User: The target is Peptidase M15A C-terminal domain-containing protein.

Target sequence: MSQDPRAIQLTTNFKLSEFLHGDDAIPAPWILDNIYRLANRLQVIRDLLGKPIIINSGYRSKAHNLAVGGASHSQHLNGMAADIVVSGMPAKAVQEFLRHWSGGMGCYQHYTHLDIRPTPVRWS

Starting minibinder: MESDNFKPMPGGKLLVEGKDGKYKALTKKDVLKERKELTKGKPSPRDLMFITYYEKLFKILEKMEQ

This is the structural model for those sequences.
């Protein structure tokens, strides 16, 4: 029985398709593993906030990253990052809630970049 | 249908990045072995992602035989 890869439910509230762009091919296993780890971290946040988390950008292929002007070292290329909005919460409130996030956090006016790199990094 | 992560090779092989980021060459037989291991029991959500990936590689390897 064939599986639609976009329908794979990774956690209670997150499907694989939410981390992928358009018609991109399924990424390599090490990237898929990172997406799964990120999804589980986002699921903890989702459970704590009780509010939907919308992923505006997740994994980016090299071509996709170039097309959107992304940095050559972007954690989105590794499947380790998501640009998120939390329904009903201003971005600044999300950023305050996540002030102790263990990875990278980009603090923007209308969204928040989160990634699972091994050390905390902050920017805006 | 080629991803950023693999390259066709002569002799029915597909050069791919593994879980450690290192390249390895896989045959159709290798891909079937990986799929079989992932389907031994009930696949977890994580396993389903890898099954889907290997199903795609298998289709590519079959096309290369034509």
């Amino acid at each position: 029985m064939s599986q639609d890869p976009r329908a794979i439910q990774l956690t209670t509230n997150f499907k694989l398709s939410e981390f992928l762009h358009g018609d991109d091919a399924i990424p390599a296993p090490w990237i898929l593993d990172n997406i799964y780890r990120l999804a589980n971290r986002l699921q903890v946040i989702r459970d704590l906030l009780g509010k939907p988390i919308i992923i505006n950008s997740g994994y980016r292929s090299k071509a996709h990253n170039l097309a959107v002007g992304g940095a050559s070292h972007s954690q989105h290329l590794n499947g380790m990052a998501a640009d998120i909005v939390v329904s009903g919460m201003p971005a600044k409130a999300v950023q305050e809630f996540l002030r102790h996030w263990s990875g990278g956090m980009g603090c923007y006016q209308h969204y928040t970049h989160l990634d699972i790199r091994p050390t905390p990094v902050r920017w805006s | 249908m080629e991803s950023d992560n693999f390259k066709p090779m002569p002799g029915g092989k597909l050069l791919v990045e593994g879980k450690d980021g290192k390249y390895k060459a896989l045959t159709k037989k290798d891909v079937l072995k990986e799929r079989k291991e992932l389907t031994k029991g009930k696949p977890s959500p994580r396993d389903l992602m890898f099954i889907t990936y290997y199903e795609k590689l298998f289709k590519i390897l079959e096309k290369m035989e034509q």

Reply: All structures and binding effects here come from a computer model, not from measurement.

User: The first step mutates binder asparagine 5, a loop residue touching target Ala28, to phenylalanine. What happens?

Reply: Predicted affinity falls, so the starting design remains the running best. The variant has no reliable placement on the target, leaving the cause unclear.

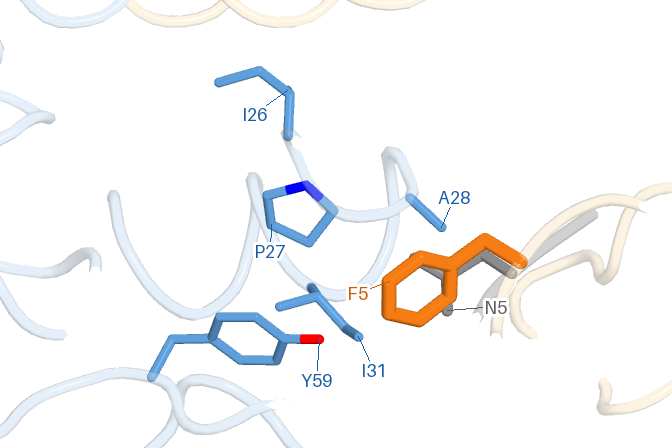
Asparagine 5 to phenylalanine near target Pro27 and Ala28, with the old side chain gray, the new one orange and target residues blue. In every panel, a dashed line is a polar contact in that particular model; the text goes by what most predictions agree on, which may be fewer bonds.

User: What about lysine 56 to glutamine, in the binder's second helix? The lysine grazes target Ala25.

Reply: This is predicted to bind far better and becomes the running best. Gln56 rests against target Ala25 and Ile26 and hydrogen-bonds to the Ile26 backbone. Its shorter, neutral side chain probably suits that exposed loop backbone.

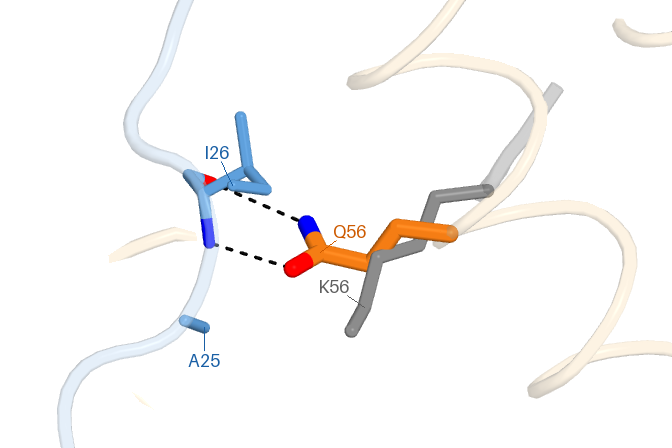
Lysine 56 to glutamine beside target Ala25 and Ile26.

User: Next come asparagine 5 to phenylalanine, phenylalanine 50 to histidine and tyrosine 53 to phenylalanine.

Reply: Beforehand, binder Asn5 hydrogen-bonds to the target backbone at Ile26 and Ala28, Phe50 touches target Pro29 and Leu32, and Tyr53 covers target Ile26 through Pro29. The calculation favors the trio, which carries forward.

Phe5 contacts target Pro27, Ala28, Trp30, Ile31 and Tyr59, His50 hydrogen-bonds to target Asp33 and the Pro29 backbone, and Phe53 keeps the tyrosine's contacts. Both nonpolar burial and polar pairing may contribute. Since Phe5 alone is disfavored in the starting design, its effect seems to depend on context.

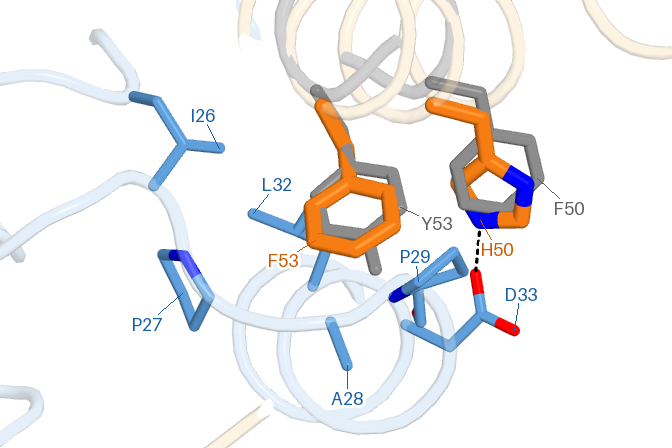
Tyrosine 53 to phenylalanine and phenylalanine 50 to histidine, with target Ile26, Pro29 and Asp33.

User: How about methionine 49 to leucine, phenylalanine 53 to tyrosine and lysine 59 to leucine?

Reply: Binder Met49 sits among target Ile8, Leu10, Leu16, Leu32 and Tyr36, Phe53 covers the target's Ile26 loop, and Lys59 has no lasting contact. The step is expected to hurt and is dropped. Leu49 loses target Ile8, while Tyr53 adds a hydroxyl without gaining a hydrogen bond to the target; either could be costly.

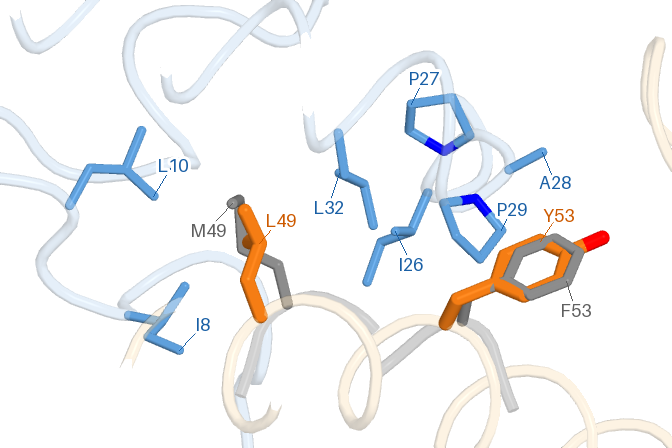
Methionine 49 to leucine and phenylalanine 53 to tyrosine, with target Ile8, Leu10 and Ile26.

User: And phenylalanine 5 to valine, glutamate 17 to valine, arginine 46 to histidine and tyrosine 54 to lysine?

Reply: On the target, Phe5 covers the Trp30 patch, Glu17 brushes Trp30, Arg46 forms a salt bridge with Asp33, and Tyr54 touches Pro29. Predicted affinity falls sharply, and no dependable pose emerges. Losing two aromatic rings and a charge pair is a plausible cause.

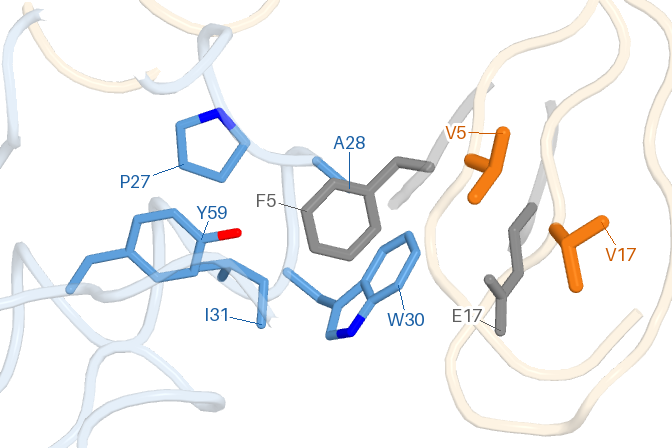
Phenylalanine 5 to valine and glutamate 17 to valine, overlaid on the earlier pose near target Trp30 and Tyr59.

User: What of aspartate 4 to glutamate, glutamate 17 to glutamine and phenylalanine 53 to aspartate?

Reply: Binder Asp4 touches target Ser61 and bonds to the Lys62 backbone, while Glu17 and Phe53 lie by target Trp30 and Ile26. The calculation strongly disfavors this set and cannot place it reliably. A charge at 53 probably suits the target's nonpolar loop poorly, though that mutation is not isolated.

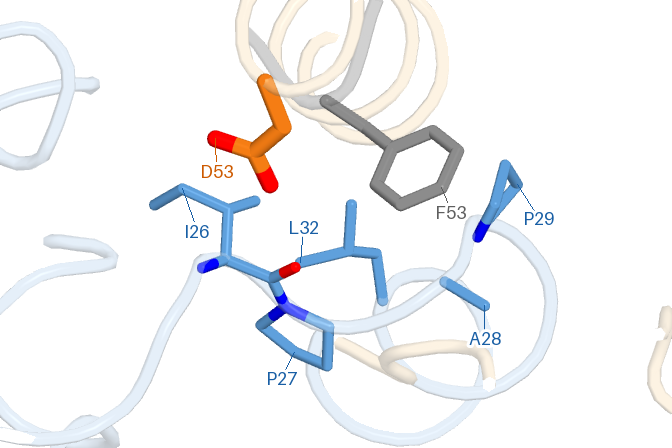
Phenylalanine 53 to aspartate, overlaid on the earlier pose beside target Ile26 through Pro29.

User: Suppose we change histidine 50 to methionine and glutamine 56 to isoleucine? Between them, they hydrogen-bond to target Pro29, Asp33 and Ile26.

Reply: The pair is predicted to destabilize the complex greatly. The pose is uncertain, but neither replacement can donate those hydrogen bonds, which likely matters.

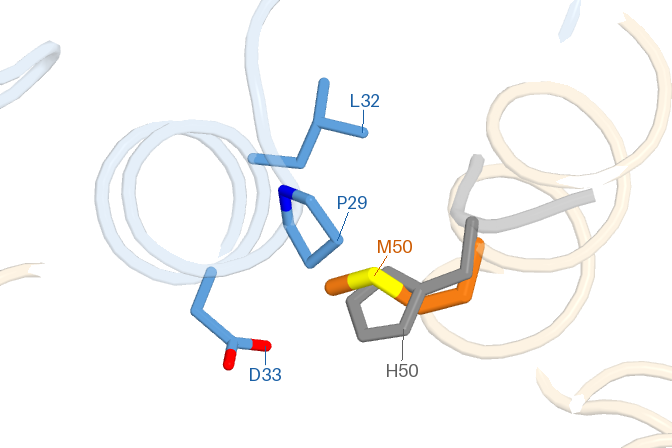
Histidine 50 to methionine near target Pro29, Leu32 and Asp33.

User: And phenylalanine 5 to arginine with lysine 19 to methionine? Both loop residues touch target Trp30.

Reply: Predicted affinity is about level, so the running best stays. Met19 keeps that contact, while Arg5 bonds to the target's Leu77 backbone but approaches its positive Lys62. New polar contacts, including a salt bridge from binder Glu17 to that lysine, may offset the lost aromatic packing.

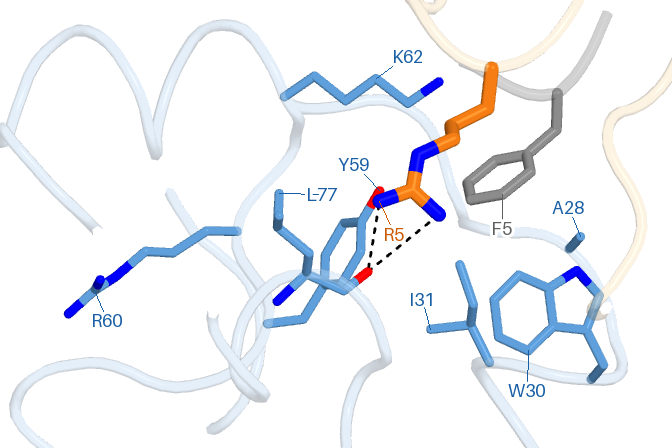
Phenylalanine 5 to arginine among target Ile31, Lys62 and Leu77.

User: What does glycine 18 to glutamine do? This residue in the binder's second strand skims target Trp30.

Reply: The calculation is indifferent, and the mutation is set aside. Gln18 also hardly reaches the tryptophan.

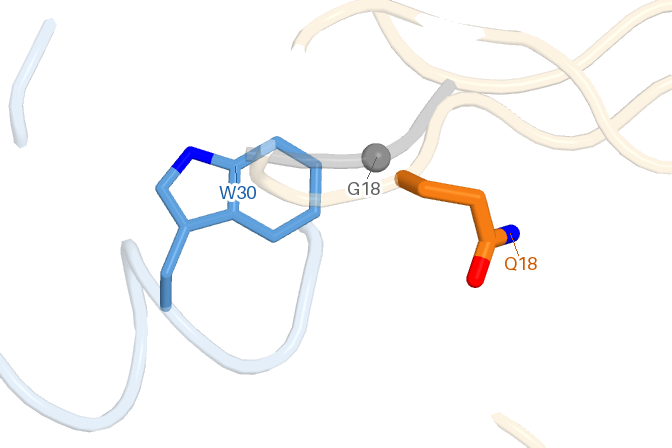
Glycine 18 to glutamine beside target Trp30.

User: Then aspartate 4 to isoleucine, phenylalanine 53 to tyrosine and leucine 57 to isoleucine?

Reply: Binder Asp4 holds the target's Lys62 backbone, Phe53 covers its Ile26 loop, and Leu57 has no stable partner. This variant is predicted to bind far worse. Tyr53 keeps its contacts, but Ile4 disengages and neighboring Phe5 loses target Pro27, Ala28 and Ile31, suggesting that Asp4 anchors the binder loop.

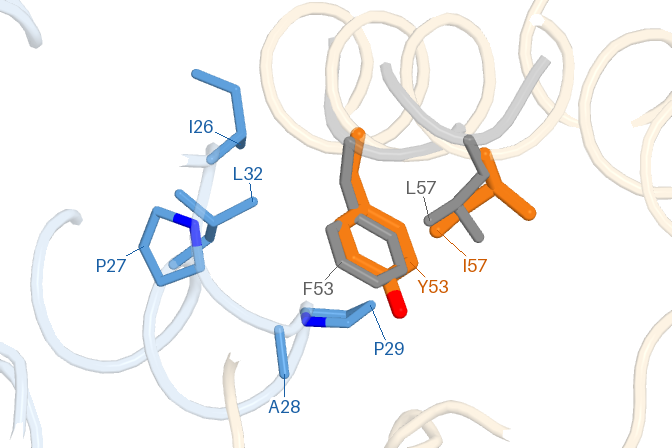
Phenylalanine 53 to tyrosine and leucine 57 to isoleucine, with target Ile26 through Pro29.

User: How does glycine 18 to glutamine fare with proline 45 to isoleucine? The glycine skims target Trp30, and the proline, in the second helix, touches target Tyr36.

Reply: Predicted affinity rises, and both join the running best. Ile45 reaches target Leu10 as well as Tyr36. Because Gln18 alone changes little, the larger hydrophobic side chain at 45 probably supplies the gain.

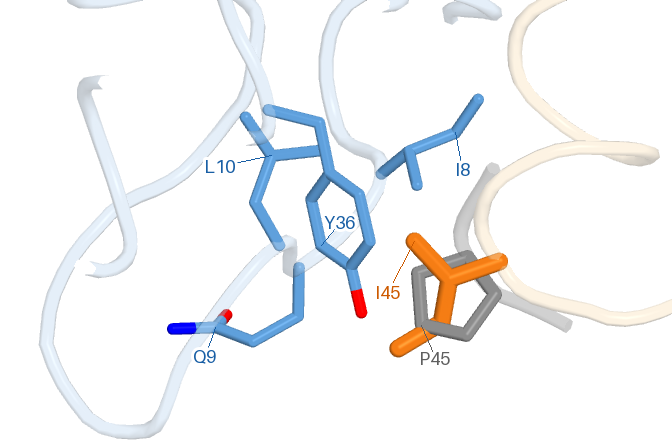
Proline 45 to isoleucine near target Leu10 and Tyr36.

User: Consider aspartate 4 to glutamate, lysine 19 to methionine, histidine 50 to asparagine and phenylalanine 53 to tyrosine.

Reply: Their target partners include Lys62, Trp30, Asp33 and Ile26, respectively. The step is expected to hurt badly. Glu4, Met19 and Tyr53 retain their contacts, but Asn50 lacks both of the histidine's hydrogen bonds, perhaps because it is too short.

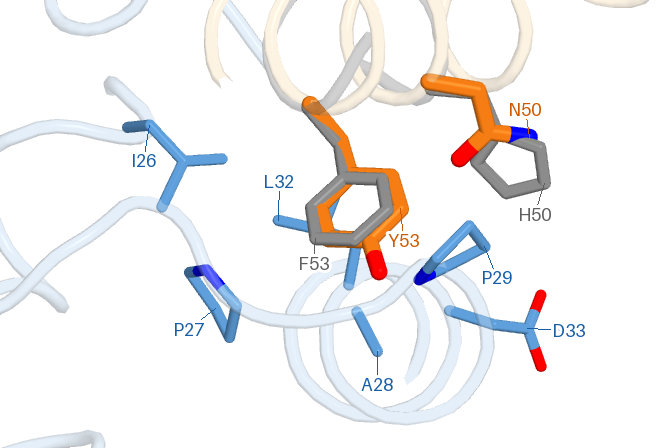
Phenylalanine 53 to tyrosine and histidine 50 to asparagine, with target Pro29 and Asp33.

User: What about serine 3 to threonine, phenylalanine 5 to tyrosine, leucine 15 to lysine and phenylalanine 53 to tyrosine?

Reply: Binder Ser3 grazes target Ala25, Leu15 has no regular contact, and both phenylalanines touch target Pro27 and Ala28. The calculation disfavors the combination. Tyr5 bonds to the target's Leu77 backbone but leaves Pro27, Ala28 and Trp30, and binder His50 loses its bond to target Pro29. The new bond may not repay those losses.

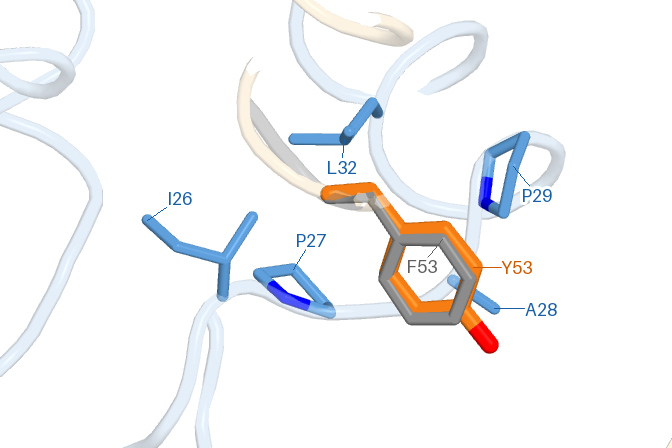
Phenylalanine 53 to tyrosine against target Ile26 through Pro29.

User: And proline 8 to lysine, isoleucine 45 to proline, methionine 49 to phenylalanine and phenylalanine 53 to tyrosine?

Reply: Binder Pro8 makes no lasting contact, Ile45 and Met49 share target Leu10 and Tyr36, and Phe53 covers the target's Ile26 loop. Predicted affinity drops steeply, with no trustworthy pose. Removing Ile45 while adding a rigid ring at 49 may spoil the hydrophobic fit.

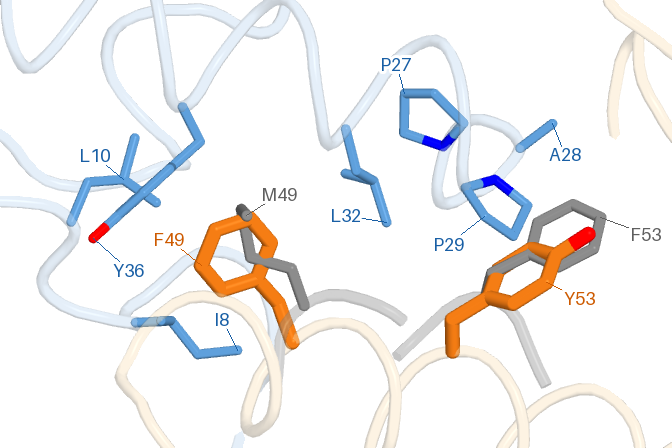
Phenylalanine 53 to tyrosine and methionine 49 to phenylalanine, with target Leu10, Pro29 and Tyr36.

User: What follows from leucine 48 to lysine? The leucine only brushes target Ile8.

Reply: Predicted binding hardly moves, so the leucine stays. Lys48 is equally peripheral, which may be why a charge is tolerated.

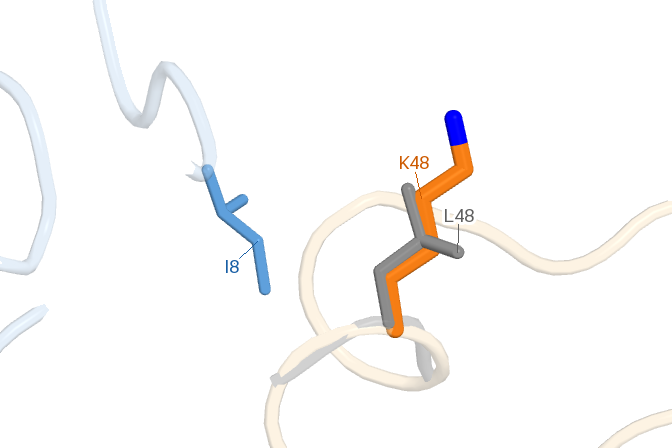
Leucine 48 to lysine beside target Ile8.

User: And threonine 52 to serine? The threonine meets target Pro5 and Ile26.

Reply: The calculation rates it about the same, and it is not kept. Ser52 retains only target Pro5, so the threonine's methyl group seems dispensable.

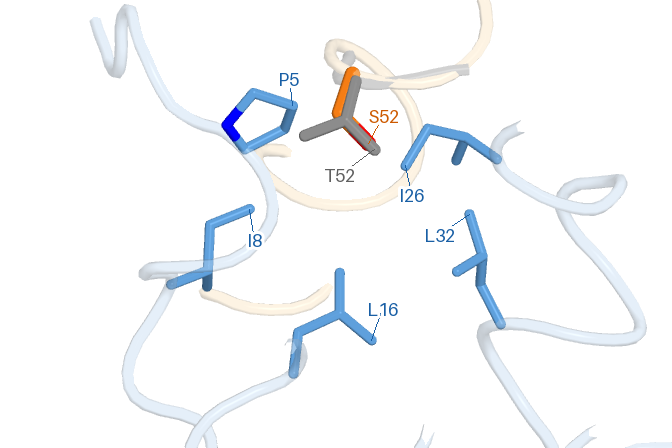
Threonine 52 to serine near target Pro5 and Ile26.

User: How about leucine 14 to isoleucine, phenylalanine 53 to tyrosine and glutamine 56 to tyrosine?

Reply: Binder Leu14 has no stable target partner, while Phe53 and Gln56 both meet target Ile26. These mutations are predicted to destabilize the complex severely. Both tyrosines lie against that loop, but the glutamine's hydrogen bond to its backbone is gone, a likely contributor.

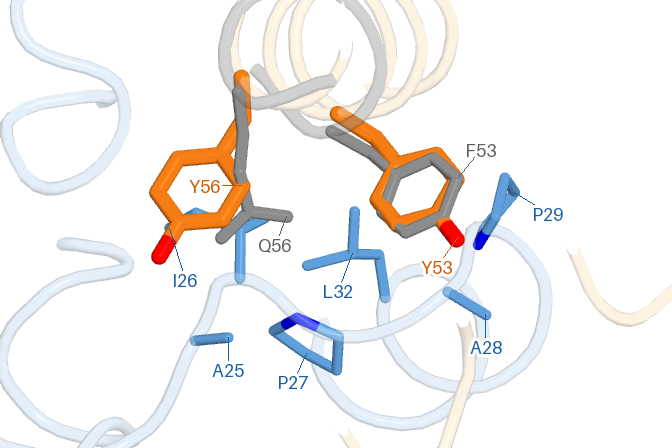
Phenylalanine 53 to tyrosine and glutamine 56 to tyrosine, with target Ala25 through Pro29.

User: What of glutamate 17 to leucine, arginine 35 to isoleucine, methionine 49 to leucine and threonine 52 to alanine?

Reply: Binder Glu17 and Arg35 lack persistent contacts, Met49 touches target Leu10, Leu32 and Tyr36, and Thr52 meets target Pro5 and Ile26. The step is predicted to stabilize the complex and becomes the running best.

Leu17 gains target Trp30, Leu49 adds target Ile8 and Leu16, Ala52 keeps target Pro5, and Ile35 stays unengaged. Extra hydrophobic contact may explain the gain, but no single mutation earns the credit, and Leu49 also appears in a disfavored combination.

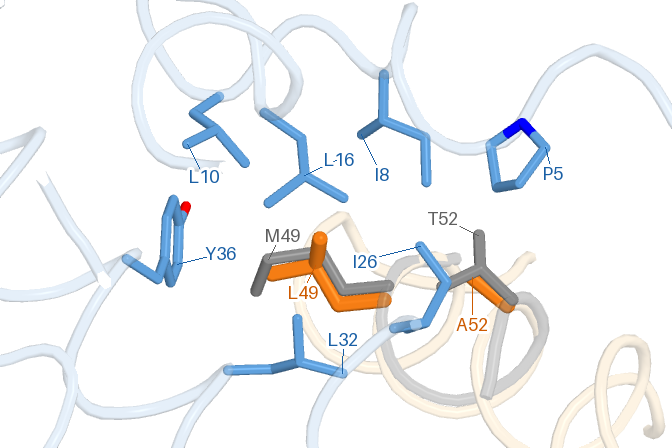
Methionine 49 to leucine and threonine 52 to alanine, with target Pro5, Ile8 and Leu16.

User: Which design is best overall?

Reply: That last variant, predicted to bind far better than the start: MESDFFKPMPGGKLLVLQKDGKYKALTKKDVLKEIKELTKGKPSIRDLLHIAFYEQLFKILEKMEQ

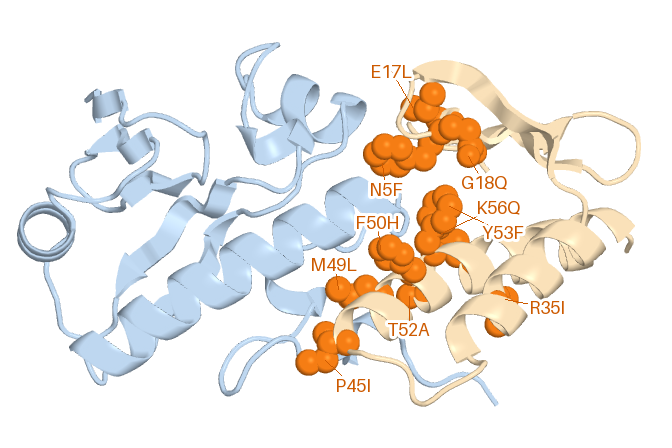
The final complex, with the target pale blue, the binder pale orange and side chains that differ from the start as orange spheres.

User: So what does this target want from a binder?

Reply: The predictions favor nonpolar side chains on three target surfaces: binder Ile45 and Leu49 on the patch around Leu10 and Tyr36, binder Phe53 along Ile26 through Pro29, and binder Phe5 and Leu17 around Trp30. They also favor well-placed polar anchors. The clearest is Gln56, bonding to the target's Ile26 backbone. Combined mutations also point to His50 and Arg46 at target Asp33, and Asp4 at the target's Lys62 backbone.

Binder position 48 tolerates lysine, and 52 accepts smaller residues. The predictions argue against hydrophobic replacements for the polar anchors, and against aspartate or tyrosine at 53. Every step restoring that tyrosine is disfavored, though always alongside other mutations.